Researcher: The target is the sulfur carrier subunit of molybdopterin synthase from Planctomycetota, and the binder is a 125-residue nanobody. Both are numbered sequentially, without an antibody scheme.

Target: MALLQFHVRLFARARDLAQTDTVCVPVDRAASDGTVTIGELKAALAEQVPALAPLMRNLLFAVGTDYADDSAAVRPTDEIACFPPVSGG

Starting nanobody: QVQLVESGGGVVQTGDSLMLSCTVSGHTSSNNLFGWFRQTPRKQREFVAAINVLYEMIIYGNSVKGRFTVSRDNAKNMVYLRMNSLKPEDTAVYFCAVDLVFRPFQRDPEKYDYWGQGTQVTVSS

Here is the predicted structure of the unmutated complex.
């Protein structure tokens, strides 16, 4: 069984709404190169943590040190962060 | 326009604990990422730990995870590194640094904007 598991670290309000700082998100579909898009990961995360669904469009995602849009590819070995945007100081 | 000054280094024995402090002055915000790095002669700076208060993001290097704790007191403009279960391989000059542009998981010393002068930690066998 080729179930991909993504560990998403949640910060700030996203963590508070989910009441956990890390969610393991299984995804059973991948591209031919073994990747998933951030958009697909967001859909799976919202299904697993319904409290995040209303904010999901406003949440930022990063893969490693790079902010990622919905089309960005992600692998299970990547570090993934999810957090709300902040106003500049 | 940010000044960082480390303190708390010294000579300790294997198994001891030590707390390093970093006094921060100048203009910073809770959205900055503060990091601790260490360096021995002839090696590149090694990432030790980092903290961003706004997102409560804390990361550790693999060699110190479970033994070291990073924290920040924004009211006092202090960043701390509590080092437990010290080993001889922890001997190094420890540096505090700040990355003014928050990017998650930033471990690359070249991306940090301001640096302290460092404080020596020596762990005897």
């Amino acid at each position: 069984m080729a179930l991909l598991q993504f560990h998403v670290r949640l910060f700030a309000r996203a963590r508070d709404l989910a009441q956990t700082d890390t969610v393991c998100v299984p995804v059973d579909r991948a591209a031919s190169d073994g990747t998933v898009t951030i958009g697909e990961l967001k859909a799976a995360l919202a299904e697993q943590v319904p409290a995040l669904a209303p904010l999901m469009r406003n949440l930022l995602f990063a893969v490693g040190t790079d902010y990622a849009d919905d089309s960005a590819a992600v692998r299970p070995t990547d570090e993934i962060a999810c957090f709300p945007p902040v106003s500049g100081g | 326009q940010v000044q960082l000054v480390e303190s708390g280094g010294g000579v300790v024995q294997t198994g001891d604990s030590l707390m390093l402090s970093c006094t921060v002055s100048g203009h910073t915000s809770s959205n900055n990422l503060f990091g601790w790095f260490r360096q021995t002669p002839r090696k590149q700076r090694e990432f030790v730990a980092a903290i961003n208060v706004l997102y409560e993001m804390i990361i550790y290097g693999n060699s110190v995870k479970g033994r070291f704790t990073v924290s920040r007191d924004n009211a006092k403009n202090m960043v701390y590194l509590r080092m437990n279960s010290l080993k001889p391989e922890d001997t190094a000059v420890y540096f505090c640094a700040v990355d003014l542009v928050f990017r998650p998981f930033q471990r690359d010393p070249e991306k940090y904007d301001y640096w302290g002068q460092g404080t020596q930690v020596t762990v005897s066998s």

What is the site like?

Modeller: All structures and binding effects here are computed predictions, not measurements. The target offers strand residues R9, A62, I80, A81 and F83, helix residue R15, and loop residues F11, A12, G64 to Y67, E79 and P84 to V86.

The nanobody starts with CDR2 residues L54, Y55 and M57 against the hydrophobic patch around target F11, F83 and V86. In CDR3, P104 and F105 lie over target A81, and F102 makes a backbone hydrogen bond to target Y67. Salt bridges join binder E56 to target R15 and binder R107 to target E79.

Researcher: Mutations are always on the nanobody. What does the first step, Y55F with E56D, do?

Modeller: It is predicted to bind more weakly, with no reliable pose. Y55 loses the hydroxyl that can bond to the target's P84 backbone, and the acid facing R15 shortens. Either could matter, and the start remains the working design.

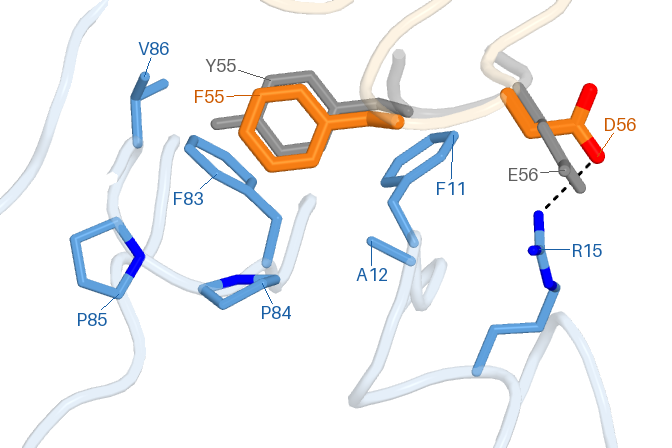
Y55F and E56D near target F11, R15 and P84, with old side chains gray, new ones orange and target residues blue. Here and below, any dashes link polar atoms that lie close in one sampled model; the text counts only contacts that most of the models share.

Researcher: And E56D with D99A?

Modeller: This pair is predicted to bind more tightly and is carried forward. D56 keeps the salt bridge to target R15, so the shorter acid reaches. Position 99 in CDR3 has no stable contact either way, while binder R103 gains packing against target T65 and Y67. The credit cannot be divided.

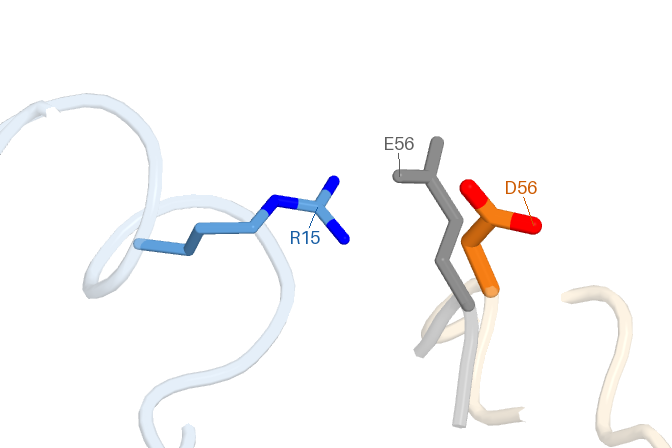
E56D beside target R15.

Researcher: What about R103W and F105N?

Modeller: Predicted binding is much weaker, and no pose is trustworthy. F105 lay against target R9, G64, E79, I80 and A81, a surface that small, polar asparagine probably covers poorly. Tryptophan also brings a bulky ring to the contact with T65 and Y67.

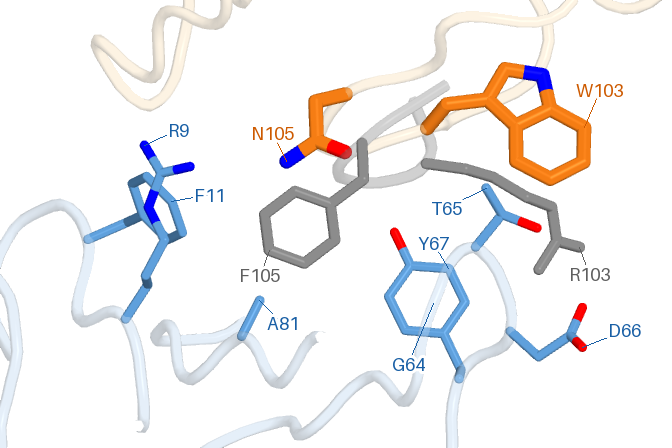
F105N and R103W, overlaid on the earlier pose, near target G64, T65, Y67 and A81.

Researcher: D56G with F105E?

Modeller: The variant is predicted to bind far more weakly, without a dependable pose. Glycine cannot pair with target R15, and glutamate replaces a packed ring with a negative charge near target E79. Both are plausible costs.

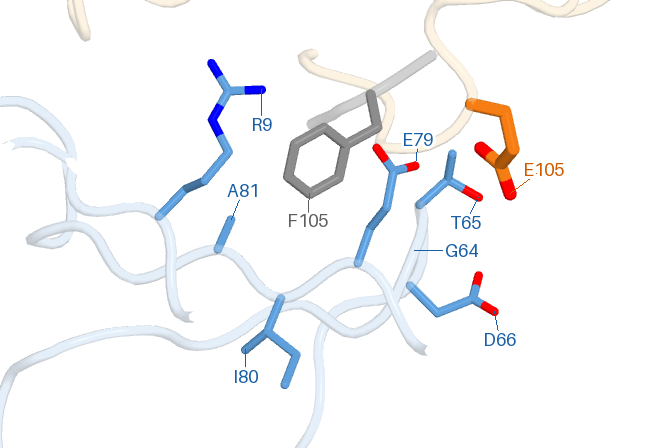
F105E, overlaid on the earlier pose, near target R9, E79 and A81.

Researcher: R103V and P104F?

Modeller: They are predicted to make binding much weaker, leaving the placement uncertain. Compact P104 sat against target A62, A81 and F83, where phenylalanine may not fit, and proline also restrains the loop. Valine may be too short to replace R103 against T65 and Y67.

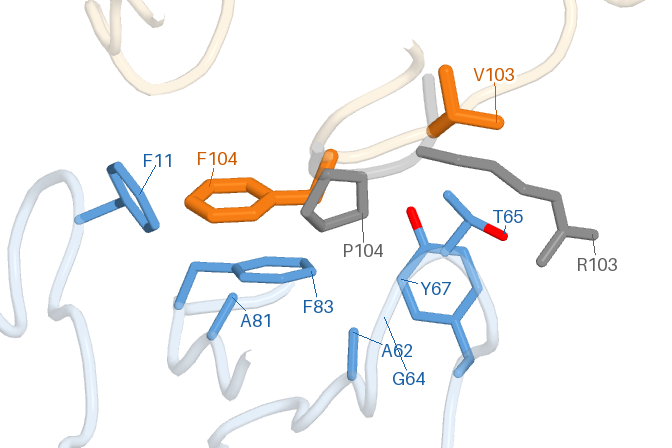
P104F and R103V, overlaid on the earlier pose, near target A62, T65, Y67 and F83.

Researcher: How do F102L and R107D fare?

Modeller: The nanobody is predicted to bind far more weakly, with no convincing pose. Leucine could in principle keep F102's backbone bond to target Y67. Aspartate at 107, however, turns the salt bridge with target E79 into a meeting of like charges. That is the likelier culprit, though it is not isolated.

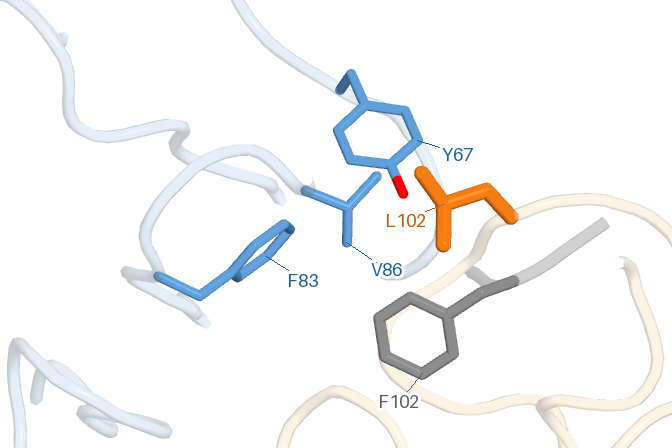
F102L, overlaid on the earlier pose, near target Y67, F83 and V86.

Researcher: Back in CDR2, what of M57Y and I58T?

Modeller: Together they are predicted to bind more tightly, and both join the working design. Y57 packs against target F11 as methionine did, and a flat ring may suit that aromatic neighbour better. T58 retains the backbone hydrogen bond to target R9, while binder P104 picks up contact with Y67.

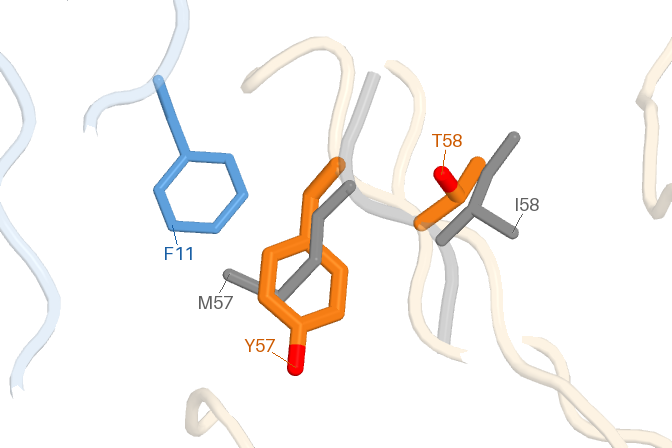
M57Y and I58T beside target F11.

Researcher: I59L with P109A?

Modeller: This step is predicted to bind more tightly, so both mutations stay. The contacts do not explain it. Residue 59 only grazes target R9 before and after, residue 109 in CDR3 makes no lasting contact, and binder P104 loses its contact with Y67.

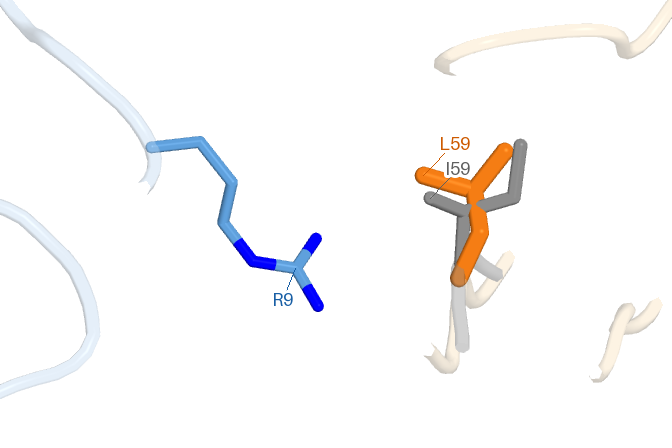
I59L beside target R9.

Researcher: L33M with L54I?

Modeller: That combination is predicted to bind more weakly and is dropped. I54 rests against target V86 as leucine did, and CDR1 position 33 has no consistent target contact. Binder Y55 even gains hydrogen bonds to the backbone of P84 and V86, so the contacts leave the loss unexplained.

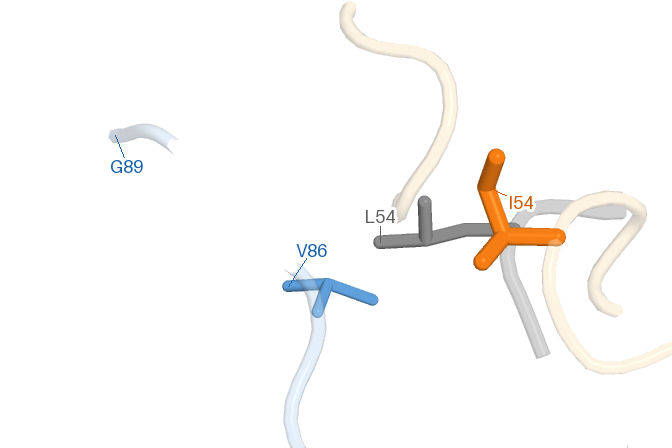
L54I near target V86 and G89.

Researcher: What happens with L54P and F102N?

Modeller: They are predicted to bind much more weakly, and no credible pose emerges. Proline may distort CDR2 where L54 met target V86. In the working design F102 also packs against target F11, a hydrophobic contact that asparagine is poorly suited to make.

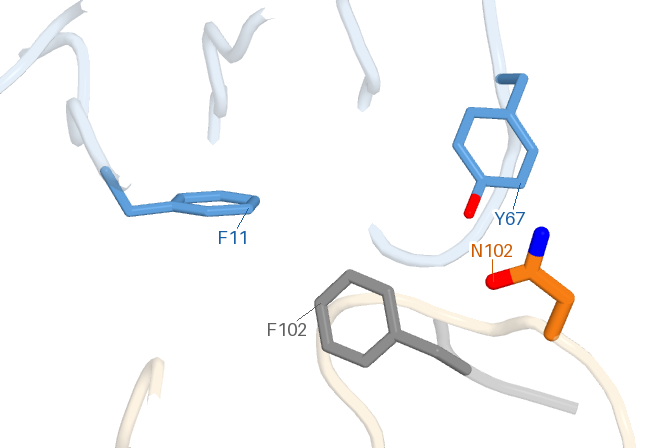
F102N, overlaid on the earlier pose, near target F11 and Y67.

Researcher: Y55L and F102I?

Modeller: Binding is predicted to be far weaker. L55 keeps a backbone bond to target A12 and packing against F83 and V86, I102 keeps its backbone bond to Y67, and binder N31 gains contact with V86. But both positions lose target F11, suggesting that these aliphatic side chains cannot cover it as the rings did.

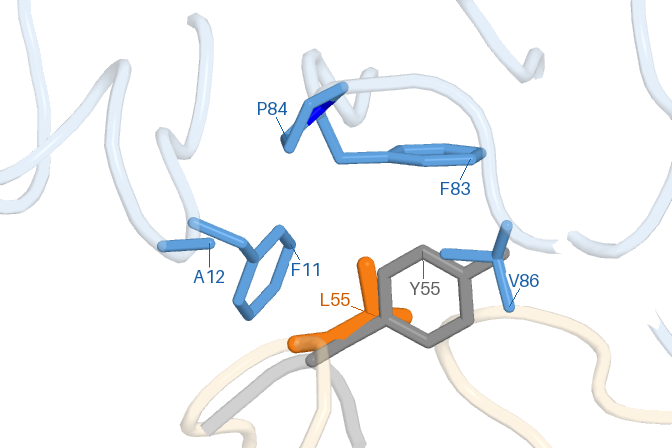
Y55L near target F11, A12, F83 and V86.

Researcher: T28I with Y55F?

Modeller: The pair is predicted to bind more weakly. CDR1 position 28 makes no stable target contact with either residue. F55 holds on to target A12, F83 and V86 but loses F11. This points to tyrosine sitting better than phenylalanine, although an indirect effect of T28I remains possible.

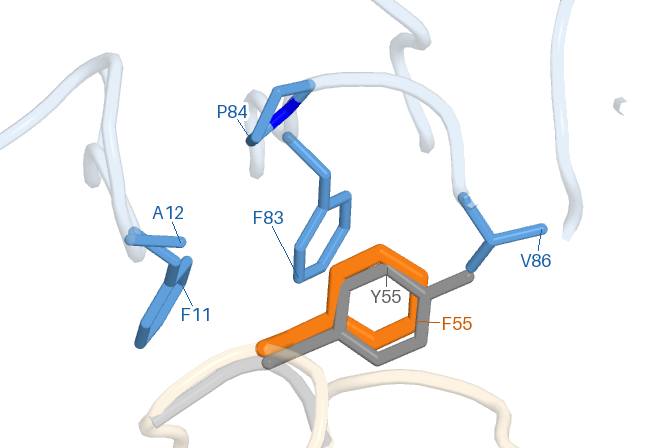
Y55F near target F11, A12, F83 and V86.

Researcher: S30T and Y57R?

Modeller: This variant is predicted to bind much more weakly and has no reliable placement. S30 in CDR1 had no persistent contact, whereas Y57 lay against target R9 and F11. Arginine removes that ring and brings positive charge near R9 and R15, probably causing repulsion.

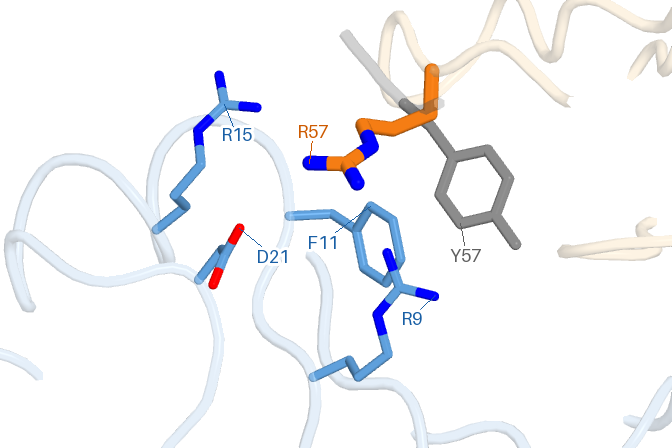
Y57R near target R9, F11, R15 and D21.

Researcher: L59T with P104K?

Modeller: The nanobody is predicted to bind far more weakly, and in a different pose. P104 touched target F11, A62 and A81, but K104 finds no stable partner, and T59 loses the faint contact with R9. A long, charged side chain seems ill suited to proline's nonpolar seat.

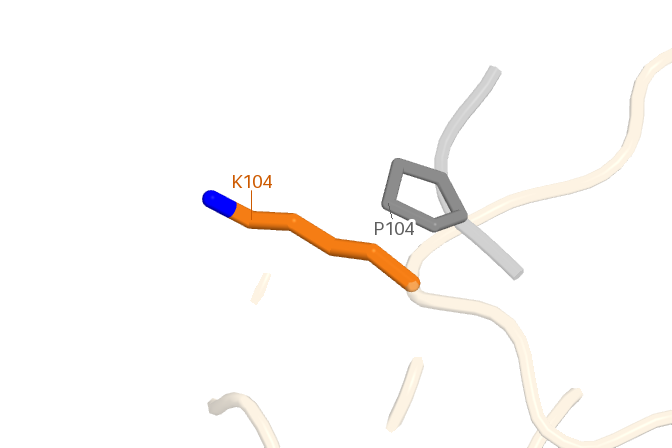
P104K, with the earlier binder overlaid on the variant's pose and no target residue near enough to draw.

Researcher: Y57A and T58E?

Modeller: Much weaker binding is predicted, with the pose in doubt. Alanine is too small to replace Y57 against target R9 and F11. Glutamate might look like a partner for R9, but T58 bonded to it through the backbone, and any benefit from the charge fails to rescue the pair.

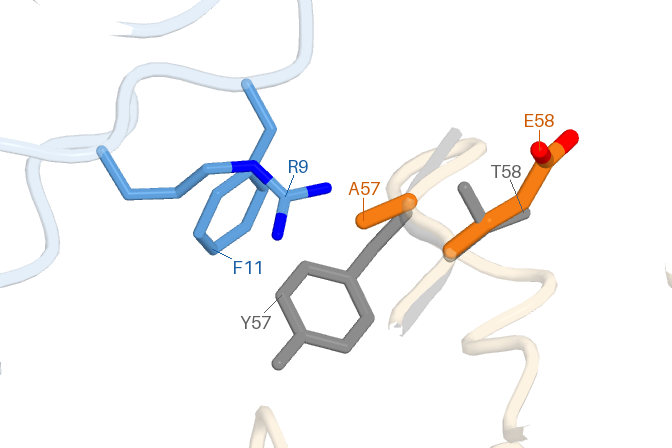
Y57A and T58E, overlaid on the earlier pose, near target R9 and F11.

Researcher: What about V53W with L54I?

Modeller: These are predicted to bind more tightly and enter the working design. I54 still meets target V86, and neither residue at 53 makes lasting target contact. Binder N31 gains packing against V86, while Y55 gains packing against A12 and a hydrogen bond to the P84 backbone. Since L54I lost ground alongside L33M, its partner seems to matter, and W53 may help by shaping CDR2.

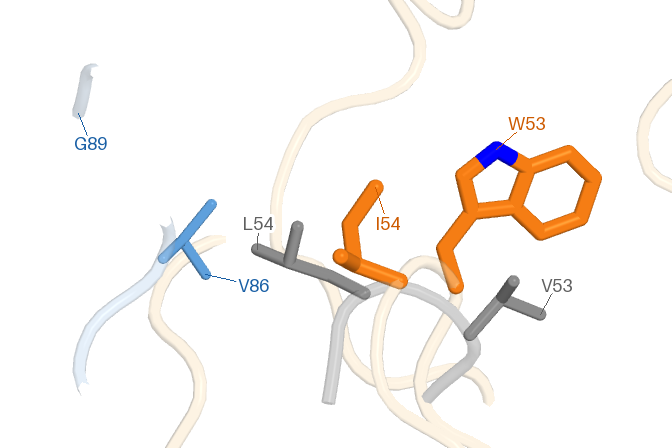
L54I and V53W near target V86 and G89.

Researcher: P104F with R107K?

Modeller: The result is predicted to bind far more weakly, and no pose is dependable. Lysine keeps the charge that paired with target E79, though with different geometry. Phenylalanine again replaces proline against A62, A81 and F83, so crowding there is the stronger suspicion.

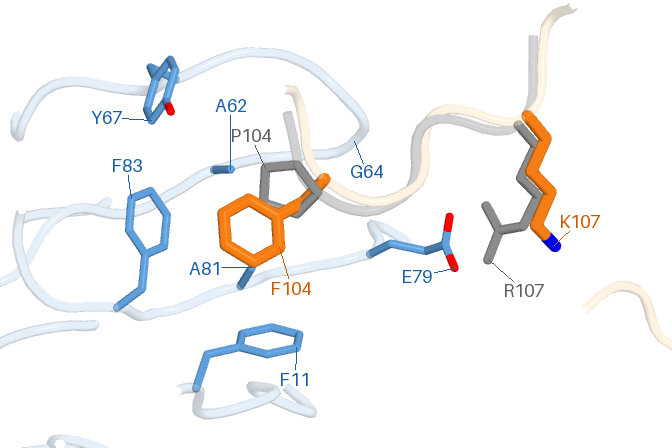
P104F and R107K near target A62, E79, A81 and F83.

Researcher: And Y55W with L59N?

Modeller: They are predicted to bind much more weakly. W55 still packs against target F11, A12, F83 and V86 but loses tyrosine's hydrogen bonds to the backbone of P84 and V86. N59 gains a hydrogen bond to target R9, yet binder Y57 loses R9 and F102 loses F11. The larger ring may be disturbing its neighbours, though N59 could contribute.

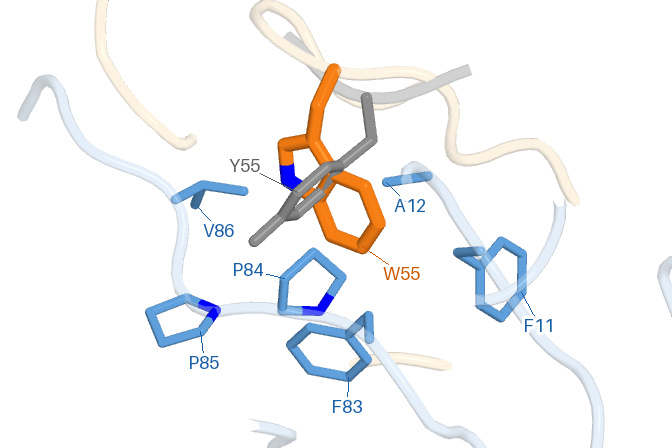
Y55W near target F11, F83, P84 and V86.

Researcher: Which design comes out best overall?

Modeller: The one carrying V53W, L54I, E56D, M57Y, I58T, I59L, D99A and P109A. It is predicted to bind far more tightly than the start, with a confidently modelled interface.

Final nanobody: QVQLVESGGGVVQTGDSLMLSCTVSGHTSSNNLFGWFRQTPRKQREFVAAINWIYDYTLYGNSVKGRFTVSRDNAKNMVYLRMNSLKPEDTAVYFCAVALVFRPFQRDAEKYDYWGQGTQVTVSS

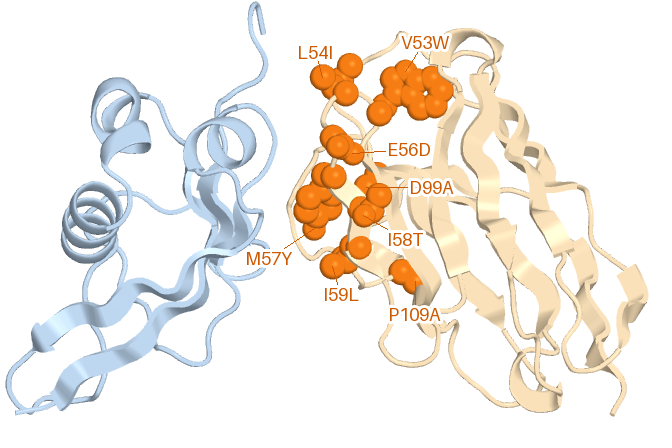
The whole final complex, with the target pale blue, the binder pale orange and side chains that differ from the start as orange spheres.

Researcher: So what does this target want from a binder?

Modeller: The predictions favor aromatic cover for target F11 and F83, supplied by binder Y55, Y57 and F102. Tyrosine suits position 55 best of those tried, combining packing with hydrogen bonds to the backbone of P84 and V86, and an aliphatic residue at 54 meets V86. In CDR3 they favor compact P104 against A62, A81 and F83, the F105 ring over G64 and E79 to A81, and R103 beside T65. Opposite charges complete the interface, D56 with target R15 and R107 with target E79, along with backbone bonds from binder positions 58 and 102 to R9 and Y67.

Because mutations came in pairs, the individual preferences are inferences. Still, the predictions argue against bulk or charge at 104, polar residues at 105, giving up the rings at 55, 57 and 102, and placing like charges beside target R9, R15 or E79.